The starting design was a 68-residue minibinder that laid two helices against profilin, an actin-binding protein, from Parabasalia.

Target sequence: MSWTQFIDLLGTNITSAGIFRFDGESLAATKDFSITPEETVKLLDMYNKGSAFLSETFTFKGVEYSILRADSENIQMRYHSAGLMVSKCKSCFIFAYHTDRVQAQNCYEAVVHVANILRSYGY

Starting design: SREREEALRQLRELKRMQQERARRMEEKLREAEENGSDEEELSELRASIAQYKRAMAAFLASFEREIQ

Predicted complex (target, then binder):
Amino acid sequence: MSWTQFIDLLGTNITSAGIFRFDGESLAATKDFSITPEETVKLLDMYNKGSAFLSETFTFKGVEYSILRADSENIQMRYHSAGLMVSKCKSCFIFAYHTDRVQAQNCYEAVVHVANILRSYGY
Amino acid sequence: SREREEALRQLRELKRMQQERARRMEEKLREAEENGSDEEELSELRASIAQYKRAMAAFLASFEREIQ
């Protein structure tokens, strides 16, 4: 099994995506998709804050995203018609970006599905 | 043998997850057809479902080989 097989399961419901360790190390990613250590620390800190999401934003590659919804596992964010979707597993997280060509709900569902597969492996 | 039993349980769970997601994707396609979505939208939905099924089949086949 390779990490890229999990990315393949996301299909056309993402524009870019990756699976990262909690230090930001890429296990697999679509072309040119990465997260910096600084971005990773801030993202994981958002999970530690619990439900304090309404006043939070997350800056990724210089773009500031608003939080649409969040729970202990999933954070969905938006900038205009583009978005980010993150699902945190036991030892890694799936992080996806979509343009306005992809519906946010479809991206959300695809990421959650693959994350549940990762969780069933114990990741 | 305990490890093999656990792998077989995992395989059954993965198949259940695949079946449920495929069902929901097919349901969205059916709803789009009933709502009169244009052929470009229907074509994209059908392609998305086909791509998912291919990717999941390859994933499951890889998992099954590792059980051997």

All structures and binding changes described here came from computation, and none was measured at the bench.

The binder's first helix followed the target's C-terminal helix. Binder Gln10 hydrogen-bonded to target Ser120, Leu14 rested on target Ile117 and Tyr121, and Met17 on target Asn116 and Ile117. Binder Arg21 lay over target Ala110 and His113, while Lys28 made a hydrogen bond to target Asn106 and a salt bridge with target Glu109.

The second helix also covered the target's N-terminal region. Binder Tyr52 hydrogen-bonded to target His113, and binder Ala55, Met56 and Phe59 gathered around target Leu9. Near the binder's end, Phe63 met target Tyr121 and Glu66 reached target Met1.

Step 1, p.Met56Trp, gave what was predicted to be a far worse binder. Binder Met56 had fitted against target Leu9 and Ile117, but with tryptophan there the binder could not be placed reliably. The rigid indole was probably too bulky for a space that suited a flexible chain. The starting sequence remained the working design.

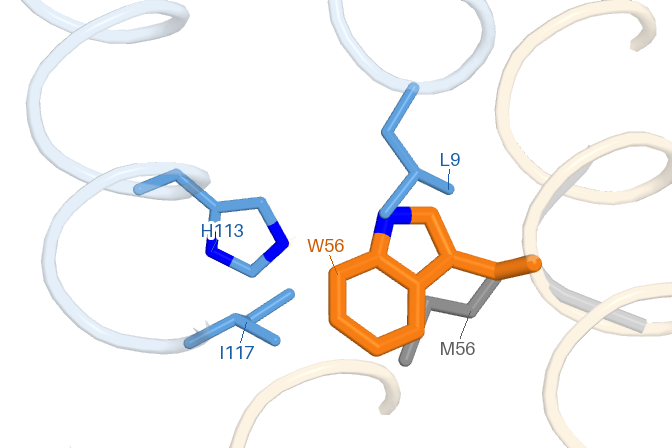
The p.Met56Trp variant is overlaid on the earlier pose near target Leu9, His113 and Ile117, with the old side chain gray, the new one orange and target residues blue. These views use one predicted model apiece and draw its polar contacts as dashes; the description keeps to bonds found in a majority of the models.

Step 2 paired p.Gln10Phe with p.Phe59Tyr and appeared to impair predicted binding severely. Binder Gln10 had hydrogen-bonded to target Ser120, and Phe59 had sat among target Met1, Gln5, Phe6, Leu9, Ile117 and Tyr121. The variant had no dependable pose. Burying a hydroxyl in that largely nonpolar patch may have been costly, though either replacement could have been responsible. Neither was kept.

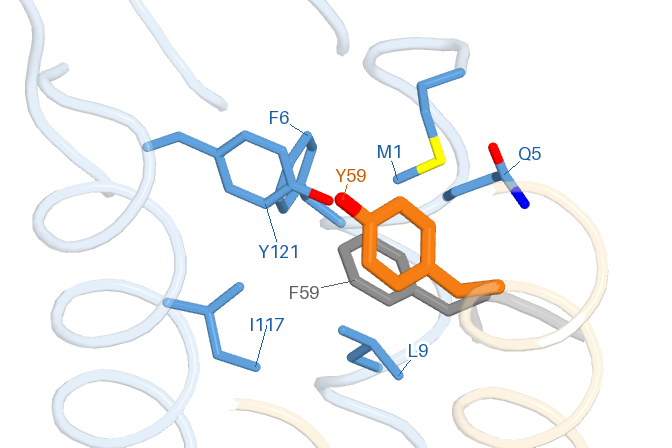
The p.Phe59Tyr replacement is overlaid on the earlier pose among target Met1, Gln5, Phe6, Leu9, Ile117 and Tyr121.

With p.Gln10Val and p.Leu14Val in step 3, computed binding improved greatly over the working design. On the first helix, Val10 still touched target Ser120 without the hydrogen bond, and Val14 kept target Ile117 but not Tyr121. Binder Phe63 also gained contact with target Met1. Shorter nonpolar side chains may have let the helices settle more snugly, but the two effects could not be separated. Both valines were carried forward.

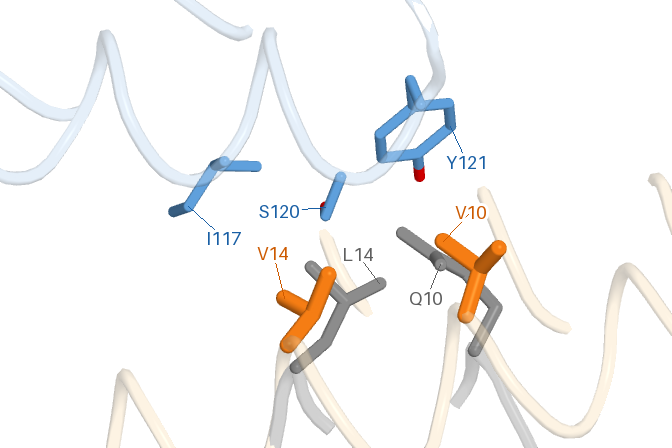
The p.Leu14Val and p.Gln10Val replacements are shown with target Ile117, Ser120 and Tyr121.

Introducing p.Ala47Glu in step 4 was predicted to leave binding about where it was. Neither residue at this second-helix position made a lasting contact with the target, so the added charge presumably faced solvent. The working design kept Ala47.

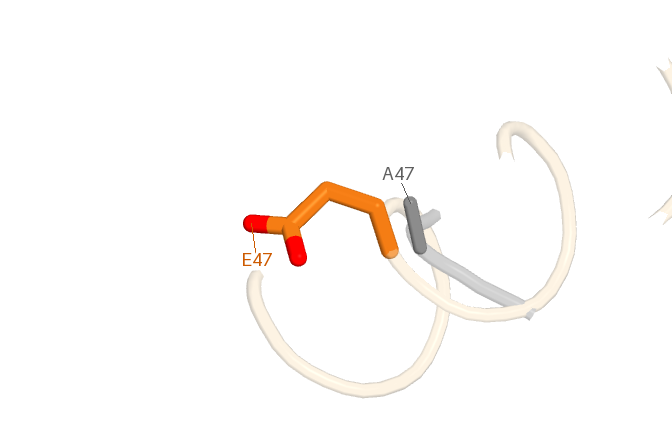
The p.Ala47Glu replacement is shown with no target residue near enough to draw.

Step 5, p.Ala55Asn, was modelled as a much poorer binder. Binder Ala55 had nestled against target Asp8 and Leu9. Asparagine stayed on Asp8 and hydrogen-bonded to its backbone but lost Leu9, and binder Tyr52 stopped packing against target His113. The new hydrogen bond apparently did not repay the loss of close nonpolar fit, and alanine stayed.

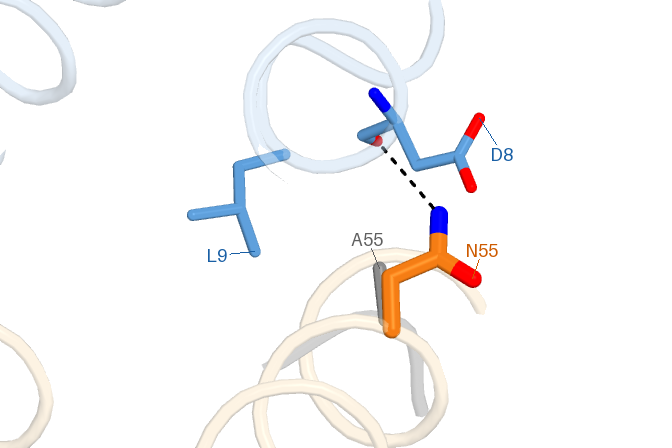
The p.Ala55Asn replacement is shown beside target Asp8 and Leu9.

In step 6, p.Val14Gln appeared to weaken modelled binding sharply. Binder Val14 had leaned on target Ile117, whereas the glutamine variant found no trustworthy placement. A longer, polar side chain was probably a poor partner for that hydrocarbon surface. Valine was retained.

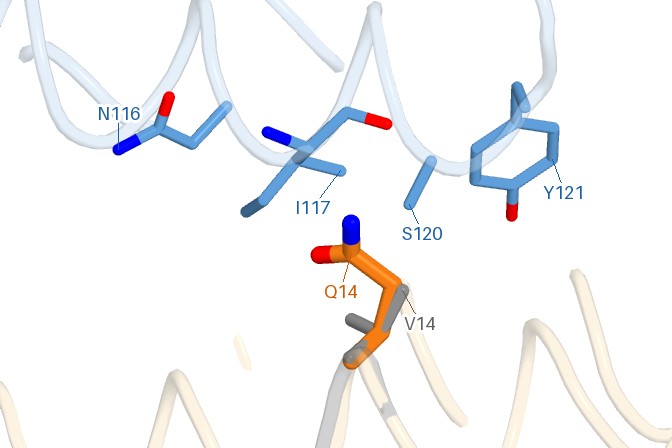
The p.Val14Gln variant is overlaid on the earlier pose near target Asn116, Ile117, Ser120 and Tyr121.

With p.Tyr52Gln and p.Phe63Ile in step 7, predicted binding deteriorated greatly versus the working design. Binder Tyr52 had both packed against and hydrogen-bonded to target His113, and Phe63 had covered target Met1 and Tyr121. Without these rings the binder's position was uncertain. The second helix may have lost support at both sites, although the share of each was unknown. The pair was dropped.

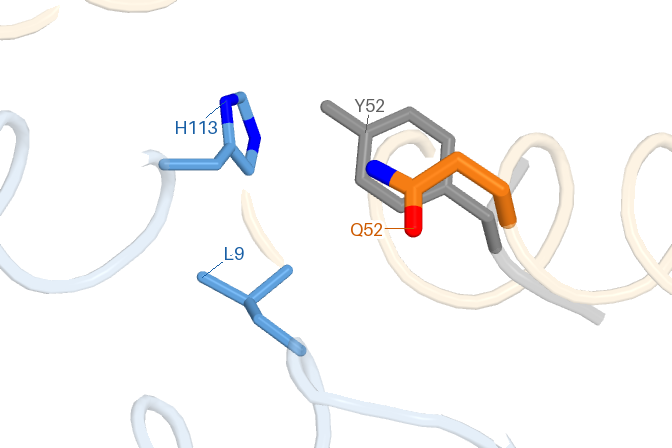
The p.Tyr52Gln replacement is shown with target Leu9 and His113.

Introducing p.Glu66Pro in step 8 was predicted to lower binding steeply. Binder Glu66 had rested on target Met1 and hydrogen-bonded to its backbone, while the proline variant gave no reliable complex. Proline lacks the amide hydrogen that helical bonding needs, so it may have distorted the end of the second helix. It was not adopted.

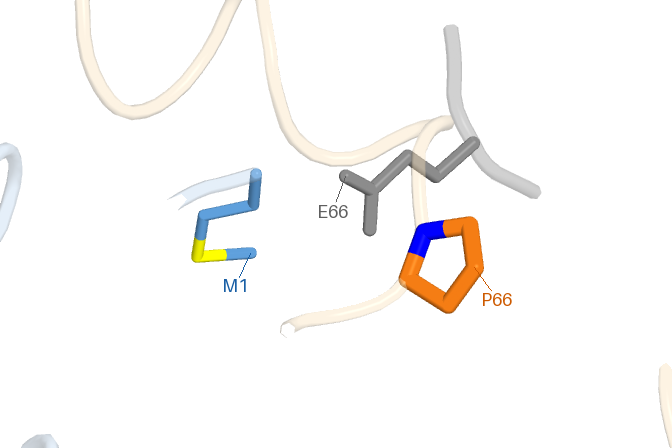
The p.Glu66Pro variant is overlaid on the earlier pose beside target Met1.

Step 9, p.Phe59Val, produced a better binder by prediction. Binder Phe59 had touched target Met1, Gln5, Phe6, Leu9, Ile117 and Tyr121, of which valine kept only Gln5 and Leu9. However, binder Tyr52 now reached target Leu9, and Met56 regained the contact with target Ile117 seen at the start. The large ring may have been holding its neighbours off the surface. Val59 joined the working design.

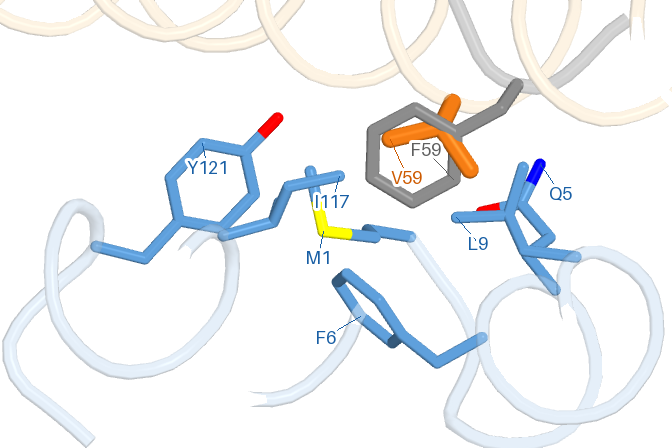
The p.Phe59Val replacement is shown among target Met1, Gln5, Phe6, Leu9, Ile117 and Tyr121.

Step 10 combined p.Glu13Ile and p.Val14Phe, which appeared to damage computed binding badly. Binder Glu13 had only grazed target Ser120, while Val14 by now touched both target Ile117 and Tyr121. No convincing pose emerged. Crowding by the phenyl ring was a plausible cause, though a cost from the isoleucine could not be excluded. Both were discarded.

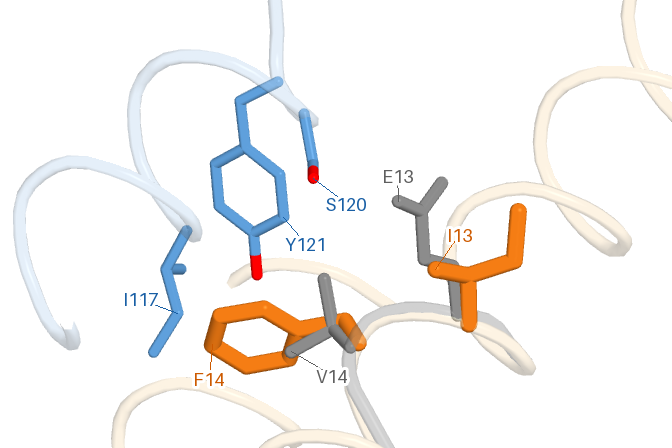
The p.Val14Phe and p.Glu13Ile replacements are overlaid on the earlier pose near target Ile117, Ser120 and Tyr121.

With p.Val14Thr in step 11, modelled binding fell below that of the working design. Threonine kept target Ile117 but lost Tyr121, and binder Glu66 came away from target Met1. Since threonine is close to valine in shape, the likely fault was a hydroxyl where a methyl group had faced a nonpolar surface. Val14 stayed.

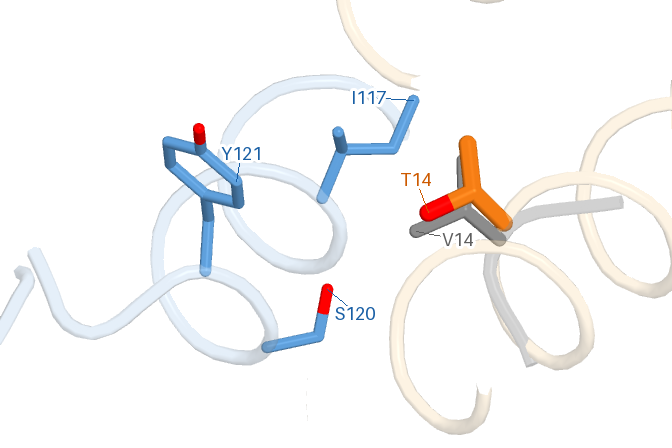
The p.Val14Thr replacement is shown with target Ile117, Ser120 and Tyr121.

Introducing p.Ala55Ile and p.Val59Glu in step 12 was predicted to reduce binding heavily. Binder Ala55 had lain against target Asp8 and Leu9, and Val59 against target Gln5 and Leu9. The variant sat differently, with Ile55 making no consistent contact and Glu59 just brushing target Pro37. Added bulk, a charge beside target Leu9, or both may have displaced it. Neither replacement was kept.

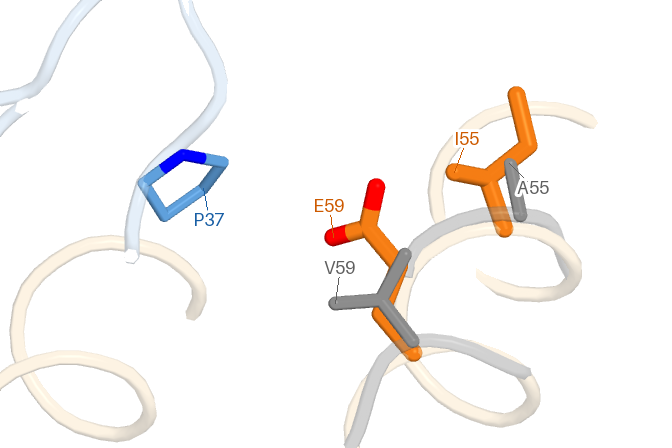
The p.Val59Glu and p.Ala55Ile replacements are shown with target Pro37, the old binder overlaid on the new pose.

Step 13, p.Arg21Met with p.Glu66Asn, was computed to be a roughly neutral change. Binder Met21 kept the arginine's contact with target His113 but not Ala110, and Asn66 no longer held target Met1. Binder Ser48 picked up a hydrogen bond to target Thr12. Neither original charge seemed essential, although opposing effects could have cancelled. The working design was unchanged.

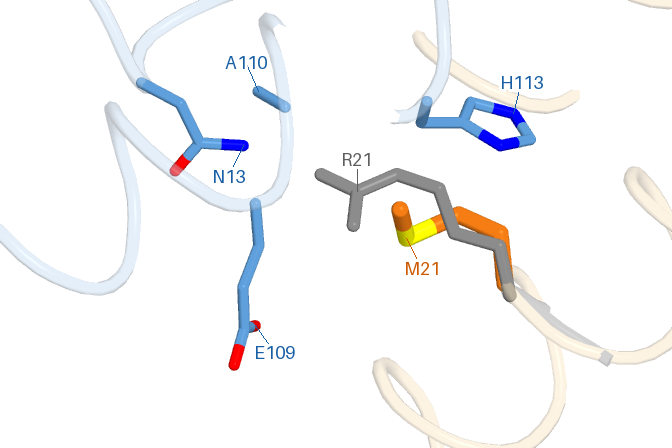
The p.Arg21Met replacement is shown with target Asn13, Glu109, Ala110 and His113.

In step 14, p.Tyr52Ser appeared to impair predicted binding. Binder Tyr52 had spanned target Leu9 and His113, hydrogen-bonding to the latter, whereas serine scarcely reached Leu9. Binder Met56 also lost target Ile117, and Val59 lost target Leu9. A new salt bridge from binder Arg21 to target Glu109 and a hydrogen bond from Ser48 to target Thr12 apparently could not offset the looser centre. Tyrosine was retained.

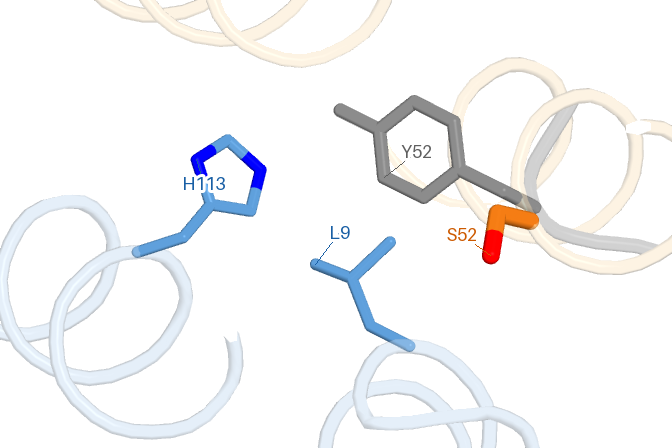
The p.Tyr52Ser replacement is shown beside target Leu9 and His113.

With p.Lys28Thr and p.Ala58His in step 15, computed binding declined versus the working design. Binder Thr28 made neither the lysine's hydrogen bond to target Asn106 nor its salt bridge with target Glu109. Binder position 58 kept its backbone hydrogen bond to target Gln5. Losing the long, charged lysine was thus the likelier cause, though it was not tested alone. Both replacements were set aside.

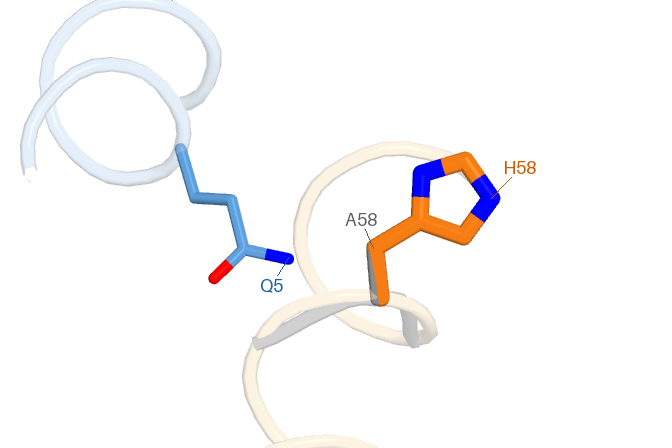
The p.Ala58His replacement is shown next to target Gln5.

Introducing p.Ala55Asn in step 16, this time alongside binder Val59, was predicted to lower binding drastically. Alanine had still fitted against target Asp8 and Leu9, and the variant had no credible pose. Shrinking the neighbour one helical turn away had seemingly made this site no more welcoming to an amide. Ala55 remained.

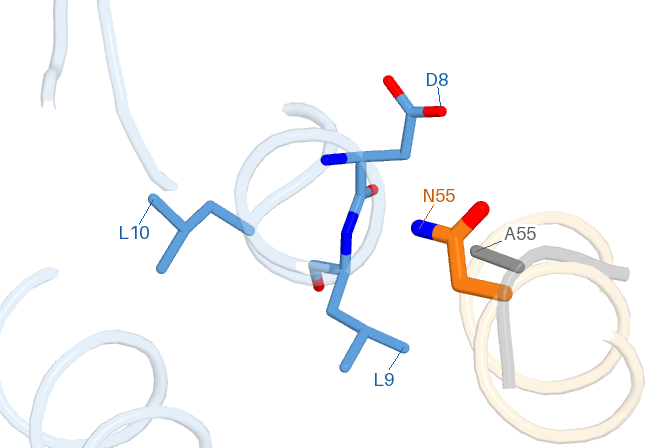
The p.Ala55Asn variant is overlaid on the earlier pose near target Asp8, Leu9 and Leu10.

Step 17, p.Arg21Tyr, was modelled as a better binder. Binder Tyr21 kept the arginine's contacts with target Ala110 and His113 and added target Glu109, although binder Glu66 slipped off target Met1. A flat, rigid ring probably covered this stretch of helix better than flexible arginine or methionine. Tyr21 entered the working design.

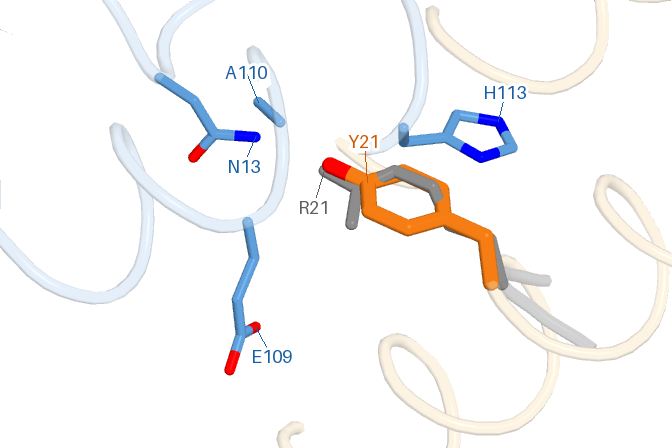
The p.Arg21Tyr replacement is shown with target Asn13, Glu109, Ala110 and His113.

In step 18, p.Gln18Ser appeared to have little effect on predicted binding. Both side chains at this first-helix position only skimmed target His113, which suggested a peripheral role. Binder Tyr21 lost its contact with target Glu109 at no evident cost, so that contact alone was unlikely to explain the tyrosine's benefit. Gln18 was kept.

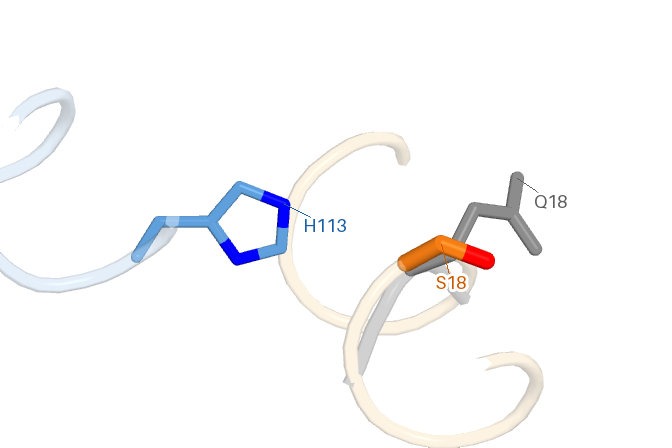
The p.Gln18Ser replacement is shown beside target His113.

The best design overall was that of step 17, carrying p.Gln10Val, p.Leu14Val, p.Arg21Tyr and p.Phe59Val. It was predicted to bind far better than the start, and its interface was modelled with confidence.

Final design: SREREEALRVLREVKRMQQEYARRMEEKLREAEENGSDEEELSELRASIAQYKRAMAAVLASFEREIQ

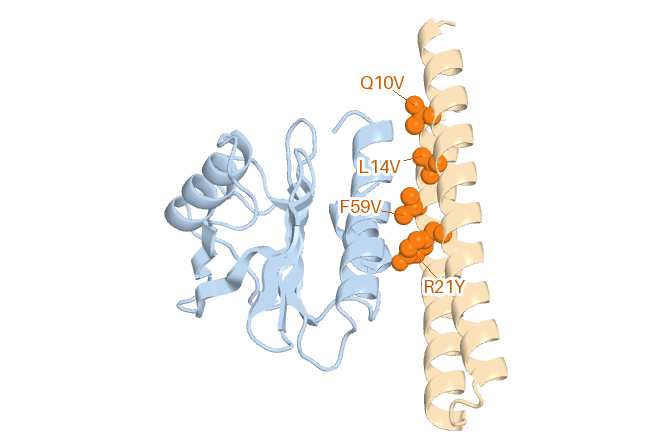
The whole final complex is shown with the target pale blue, the binder pale orange and the side chains that differ from the start as orange spheres.

The predictions favoured a close, mostly nonpolar fit over target Leu9, Ile117 and Tyr121. On the binder, that meant small side chains at Val14, Ala55 and Val59, with Val10 beside them, though its benefit was seen only together with Val14. Flexible Met17 and Met56 filled in around target Ile117. Aromatic rings suited binder positions 21 and 52, where tyrosines met target His113, and Phe63 covered target Met1 and Tyr121. Polar contacts lined the rim, from binder Lys28 to target Asn106 and Glu109, from Gln51 to the backbone of target Asp8, and from Ser62 and the Ala58 backbone to target Gln5. Binder positions 18 and 47 tolerated the replacements tried.

The predictions disfavoured polar side chains at binder positions 14 and 55, tryptophan at 56, serine at 52 and proline at 66. Paired replacements also cast suspicion on phenylalanine at 14, isoleucine at 55, tyrosine or glutamate at 59, and removal of Lys28. At the centre of this site, modelled binding gained from compact side chains that seemed to let both helices sit close, and not from added bulk or a new hydrogen bond.